User: The target is phosphoglycerate mutase from Psychroflexus.

Target sequence: MKRLILLRHGKSAWDNNLPDKKRPLKSRAFEDVEQVANAFQNENNYFFTMYSSPAIRAQTTAKLFAEKLKDRVEAFHIKEEFYTFDASEVVQLVLNLPDASDNILLVGHNPAYTQLINYFCEDASIDNLPTTGLVELQFKAKNWNTIKNAKLSLSIFPKNLRD

Starting minibinder sequence: QRRRRRRRAIARILRRVLRILNKLMDYVQDRIEEAEDEEEEETSSEEKERYRRRIRRLRIIYRILSLAYMIVSRILARLLN

The two are predicted to dock like this:
Amino acid sequence: MKRLILLRHGKSAWDNNLPDKKRPLKSRAFEDVEQVANAFQNENNYFFTMYSSPAIRAQTTAKLFAEKLKDRVEAFHIKEEFYTFDASEVVQLVLNLPDASDNILLVGHNPAYTQLINYFCEDASIDNLPTTGLVELQFKAKNWNTIKNAKLSLSIFPKNLRD
Amino acid sequence: QRRRRRRRAIARILRRVLRILNKLMDYVQDRIEEAEDEEEEETSSEEKERYRRRIRRLRIIYRILSLAYMIVSRILARLLN
Repeated sequence: MKRLILLRHGKSAWDNNLPDKKRPLKSRAFEDVEQVANAFQNENNYFFTMYSSPAIRAQTTAKLFAEKLKDRVEAFHIKEEFYTFDASEVVQLVLNLPDASDNILLVGHNPAYTQLINYFCEDASIDNLPTTGLVELQFKAKNWNTIKNAKLSLSIFPKNLRD
Repeated sequence: QRRRRRRRAIARILRRVLRILNKLMDYVQDRIEEAEDEEEEETSSEEKERYRRRIRRLRIIYRILSLAYMIVSRILARLLN
């Protein structure tokens, strides 16, 4: 079994003077990440490896998430190739993930992640993976390069956690 | 030859256009989500309708970007074929 967890970065500030990679999170995103991380922790207890886009908004989200779940994070990587908005590029990254890691969490960007979910899921679709939204995909595969069809086993969206 | 080199140069441009379109779609979707949150928090029915109009405009823009992405992707596929 391979598990791919997709986490979209948190809500981000817009500043015309900053490159896209340097846009920071809004303050609300910190609370969203805490709530999503707590909900994820309550839904399962497996160990996982994290990869993050280097965009400041993505790696800050990833670091906050990892801090809340630090006893379950086996490894944490920030890699330039995960700074992509293209679903086909993310598919290629996933197919090349290390087979020693059965559970992998990616922190990154739309529209790539929304399109990726809809690409792999036969029986489910989503309109949008929201900021700080988390989805788990399960594959009946031994190797990442043989994954085909996913079961959407978990979705955690901040809007649904707010009181 | 020159024709093959020209086709590779055009393909690089089209891939850059696709990356820009994806970034724009990310930006527009973020603005939609922000406006949806603001509309939900608003108590004035007049202000709620202003947010709803903004959301409708942004969704039209997103559909146009998505269509443009599809067209450019089709052109790129034909060029590489």

Expert: All structures and binding outcomes here are predictions from modeled complexes, not measurements.

User: Where does E33P stand relative to the parent sequence in binding the target?

Expert: Far behind, as predicted. Binder E33, in helix 1, forms a salt bridge with target R8 and hydrogen bonds with N128 and the T131 backbone. Proline can do neither and tends to disrupt helices, which may explain why no reliable pose emerges.

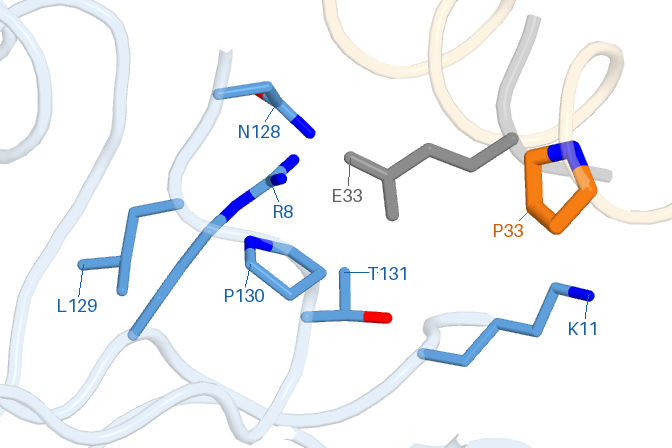
E33P near target R8, N128 and T131, with the old side chain gray, the new one orange and target residues blue. Throughout, dashed lines are the polar contacts of just the one model drawn; a bond that most other predictions lack is treated as absent in the text.

User: Does Q29R/D37N/E40K favor binding or disfavor it?

Expert: It is predicted to disfavor it strongly, leaving the pose uncertain. Binder Q29 lies against target N128, D37 pairs with target K11, R28 and R162, and E40 grazes target K159. Making the binder more positive probably suits this basic surface poorly.

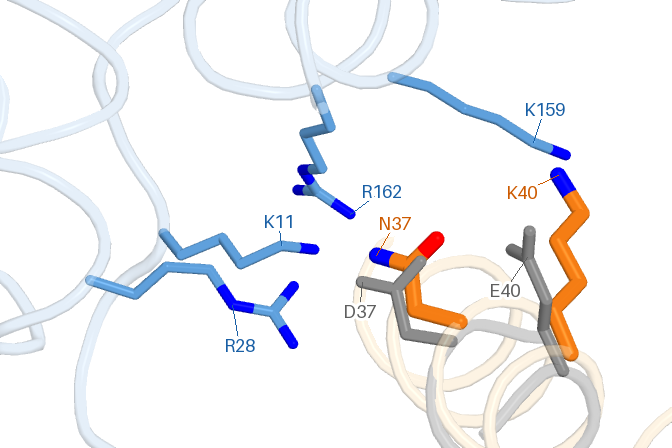
D37N and E40K, overlaid on the parent's pose, near target K11, R28, K159 and R162.

User: How would N22A change the binder's engagement with the target?

Expert: It strengthens predicted engagement and becomes the parent sequence. Alanine gives up a hydrogen bond to the target's F85 backbone but still rests against F85 and P111. Binder R19 gains a salt bridge with target E89, and binder Y69 a hydrogen bond with target D86, although binder D26 loses target R8. A smaller side chain may let this end settle better.

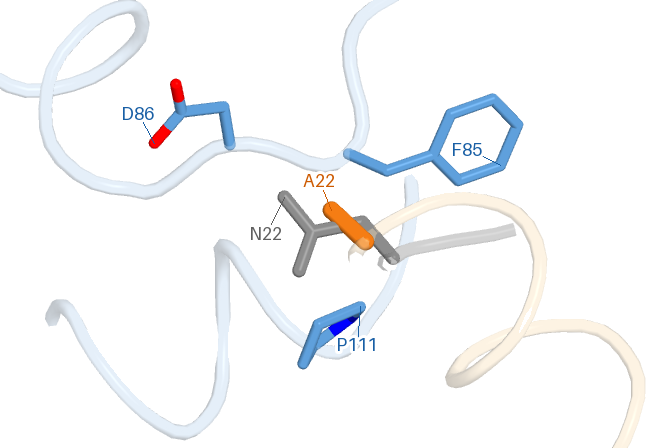
N22A beside target F85, D86 and P111.

User: Would you keep D30N/D37E/E41M or drop it?

Expert: Drop it; predicted binding suffers. Binder N30 touches target W14 but lacks aspartate's salt bridges to target R8 and R23. Binder E37 preserves the pairing with target K11 and R28, while M41 makes no lasting contact. The charge lost at 30 is a plausible cause, though it is not isolated.

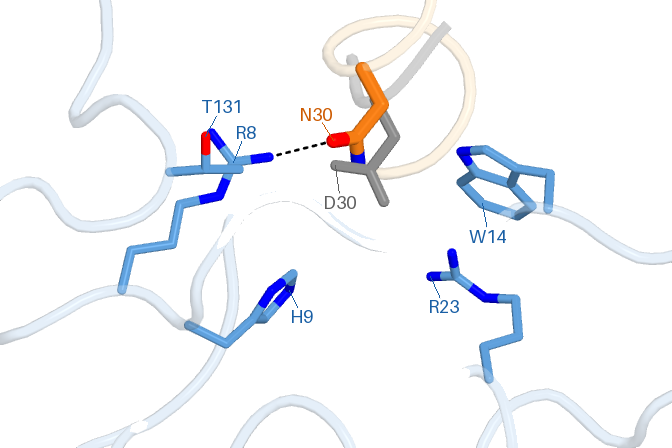
D30N among target R8, W14 and R23.

User: Tell me whether R19G/E33S/E34L affects binding.

Expert: It seems to: modeled binding weakens. The binder loses salt bridges from position 19 to target E89, from 33 to target R8 and from 34 to target K26. A hydrogen bond from S33 to target K11 and packing of L34 on target K26 apparently do not compensate.

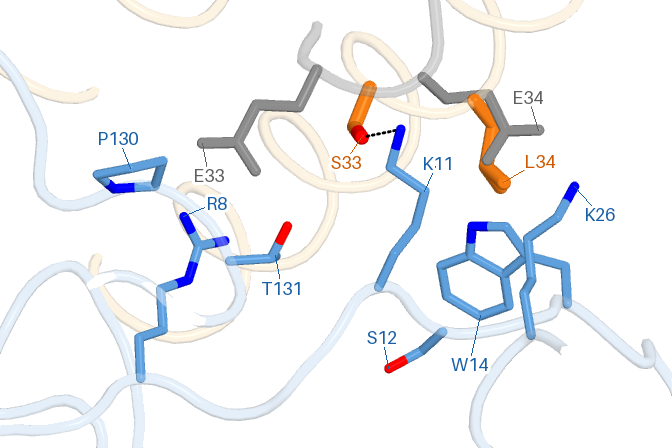
E33S and E34L near target R8, K11 and K26.

User: Where does Q29K/R31K/E33Q stand against the parent sequence?

Expert: Far behind in the predictions, with no dependable pose. Binder Q29 and E33 both hydrogen-bond to target N128, and R31 leans on target W14. Neutralizing E33, which pairs with target R8, while adding a positive charge at 29 probably works against the basic pocket.

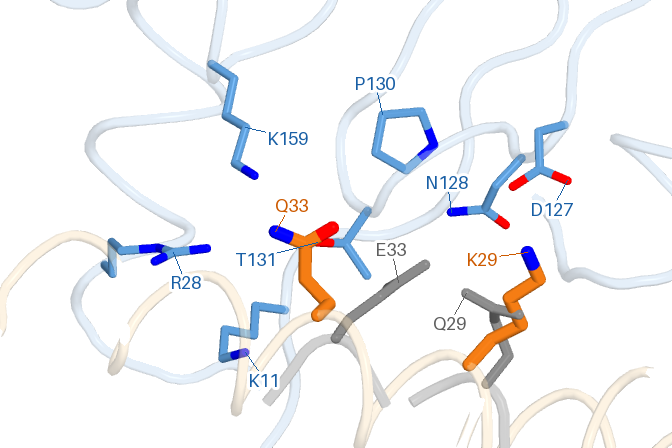
E33Q and Q29K near target K11, N128 and T131.

User: Does R19K/Y27Q/Y69H favor binding or disfavor it?

Expert: Neither, the models suggest, so the parent sequence stays. Binder K19 retains the salt bridge to target E89, and Q27 touches target W14 as tyrosine does. H69, in helix 2, loses the hydrogen bond to target D86, which appears dispensable in this combination.

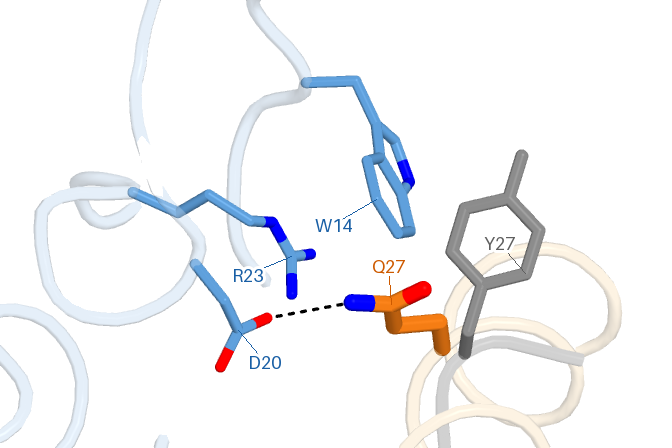
Y27Q beside target W14, D20 and R23.

User: How would A22Y change engagement?

Expert: It weakens predicted engagement. Tyrosine keeps contact with target F85 and P111, reaches N110 and hydrogen-bonds to target R57. But the pose shifts: binder R19 loses target E89, binder K23 leaves F85, and binder D26 trades R57 for target R8 and R23. The ring seems too bulky for the original seating.

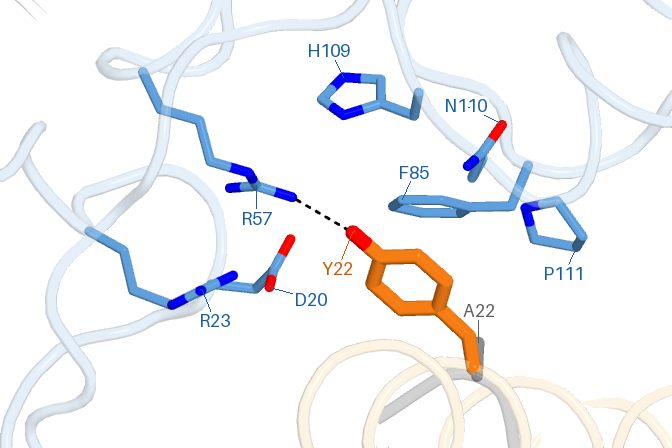
A22Y near target R57, F85, N110 and P111, with the old binder overlaid on the new pose.

User: Would you keep A22M or drop it?

Expert: Drop it; binding is expected to suffer. Methionine adds target D86 to alanine's contacts with F85 and P111, but binder Y69 loses its hydrogen bond to D86. Since alanine also outperforms asparagine and tyrosine, small size appears to matter more than extra contact.

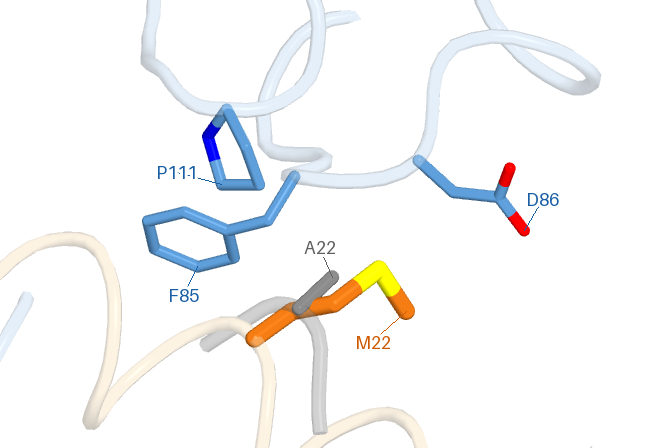
A22M beside target F85, D86 and P111.

User: Tell me whether D30E affects binding.

Expert: It seems to: predicted binding improves greatly, and this becomes the parent sequence. Aspartate bridges target R8 and R23, whereas glutamate bridges target R23 and R57 and lies against W14. The extra methylene probably gives the charge better reach while adding packing, outweighing binder E34's lost salt bridge with target K26.

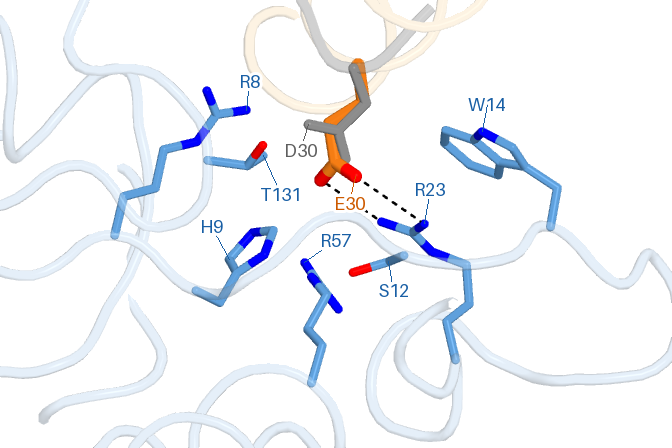
D30E among target R8, W14, R23 and R57.

User: Where does R19L stand relative to the parent sequence?

Expert: Far behind, by prediction. Leucine touches target D86 and E89 but cannot reproduce arginine's salt bridge to E89, and binder E30 also loses target R57. Given that lysine is tolerated in an earlier combination, this acidic patch seems to want a positive partner.

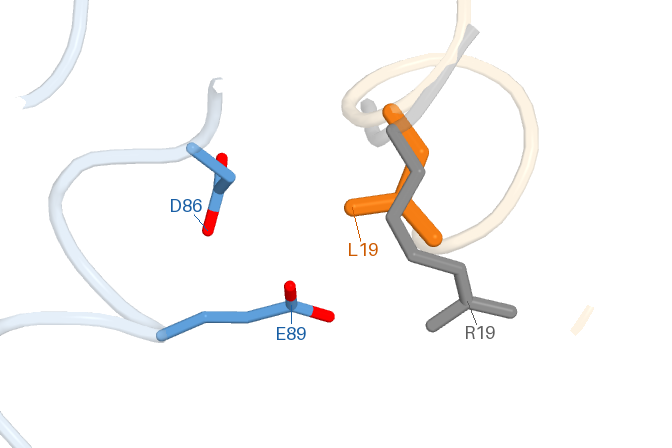
R19L beside target D86 and E89.

User: Does A22Y/D26V/Y69K favor binding or disfavor it?

Expert: The models strongly disfavor it and settle on no trustworthy pose. Binder A22 and D26 sit against target F85, D26 pairs with target R57, and Y69 hydrogen-bonds to target D86. Tyrosine at 22 is unfavorable alone in the earlier parent, and valine removes a salt bridge and suits helices less well, so several costs may combine.

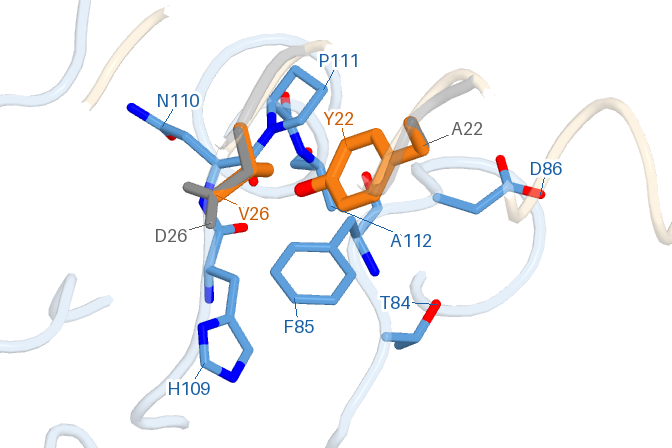
D26V and A22Y, overlaid on the parent's pose, near target F85, D86, N110 and P111.

User: How would Q29S change engagement?

Expert: It weakens modeled engagement. Binder Q29 hydrogen-bonds to target N110 and N128, while serine bonds to target R8 instead. Despite new salt bridges elsewhere, the shorter side chain probably costs more by failing to reach those asparagines.

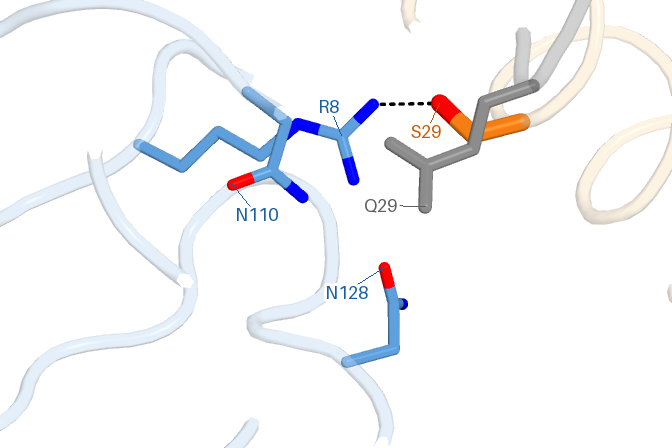
Q29S near target R8, N110 and N128.

User: Would you keep R19E/A22L/E30D or drop it?

Expert: Drop it; predicted binding suffers. Binder E19 loses target E89, whose charge it now shares. L22 adds bulk against target F85, D86 and P111, and D30 pairs with target R8 instead of R23 and R57. Each runs against an earlier trend, but their separate effects are unknown.

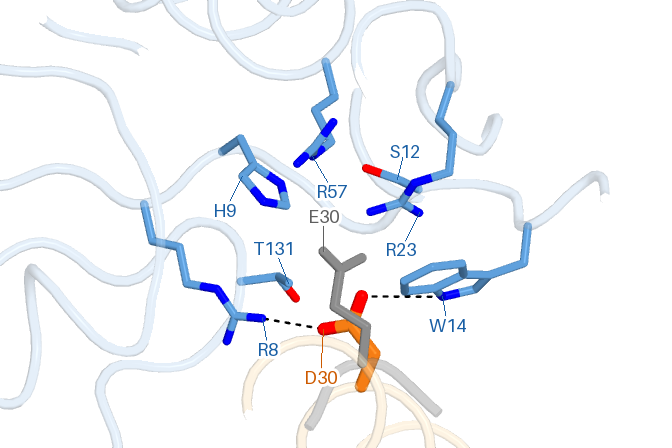
E30D among target R8, W14, R23 and R57.

User: Tell me whether D26S/E33D/E34D affects binding.

Expert: It seems to: predicted binding improves, so this set is carried forward. Binder S26 gives up the salt bridge to target R57 but stays against F85, hydrogen-bonds to the N110 backbone and removes a negative charge close to target D20. Binder D33 keeps target R8 and N128, while D34 keeps its hydrogen bond to target W14 and adds a salt bridge to target K11. Relieved repulsion and the new pairing may both help, but no substitution can take sole credit.

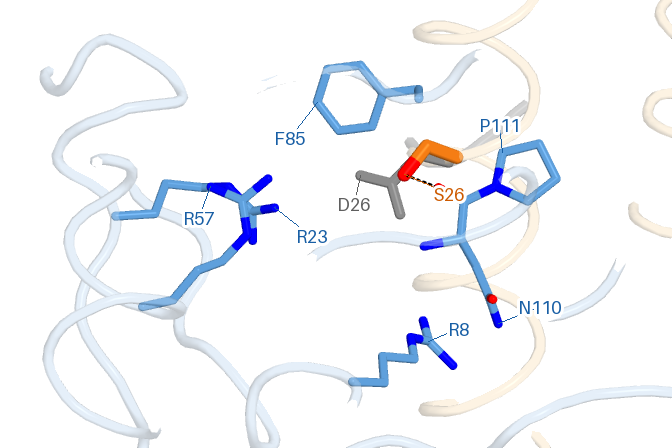
D26S near target R57, F85, N110 and P111.

User: Which design is best overall?

Expert: The one carrying N22A/D26S/D30E/E33D/E34D. It has a confidently modeled interface and is predicted to bind far better than the start.

Final sequence: QRRRRRRRAIARILRRVLRILAKLMSYVQERIDDAEDEEEEETSSEEKERYRRRIRRLRIIYRILSLAYMIVSRILARLLN

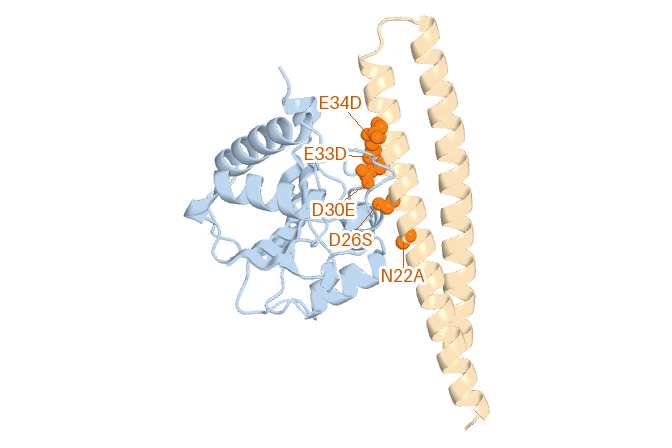
The final complex, with the target pale blue, the binder pale orange and side chains that differ from the start as orange spheres.

User: What does this target want from a binder?

Expert: The predictions favor a helix whose contact face is positive at one end, compact in the middle and acidic at the other. Binder position 19 prefers arginine, or perhaps lysine, opposite target E89. Position 22 suits alanine against target F85, and 26 accepts serine beside it. Glutamine at 29 reaches target N128.

Glutamate at binder position 30, against target W14 and R23, gives the largest predicted gain. Acidic side chains at binder 33, 34, 37 and 41 meet target R8, K11 and R28, although the evidence for them comes mostly from combined substitutions. Binder M25 covers target P111, Y27 and R31 rest on target W14, and Y69 offers a seemingly optional bond to target D86.

The models argue against proline at 33, bulk at 22, losing the positive charge at 19, shortening 29 or 30, and neutralizing the acidic stretch or placing positive charges along it.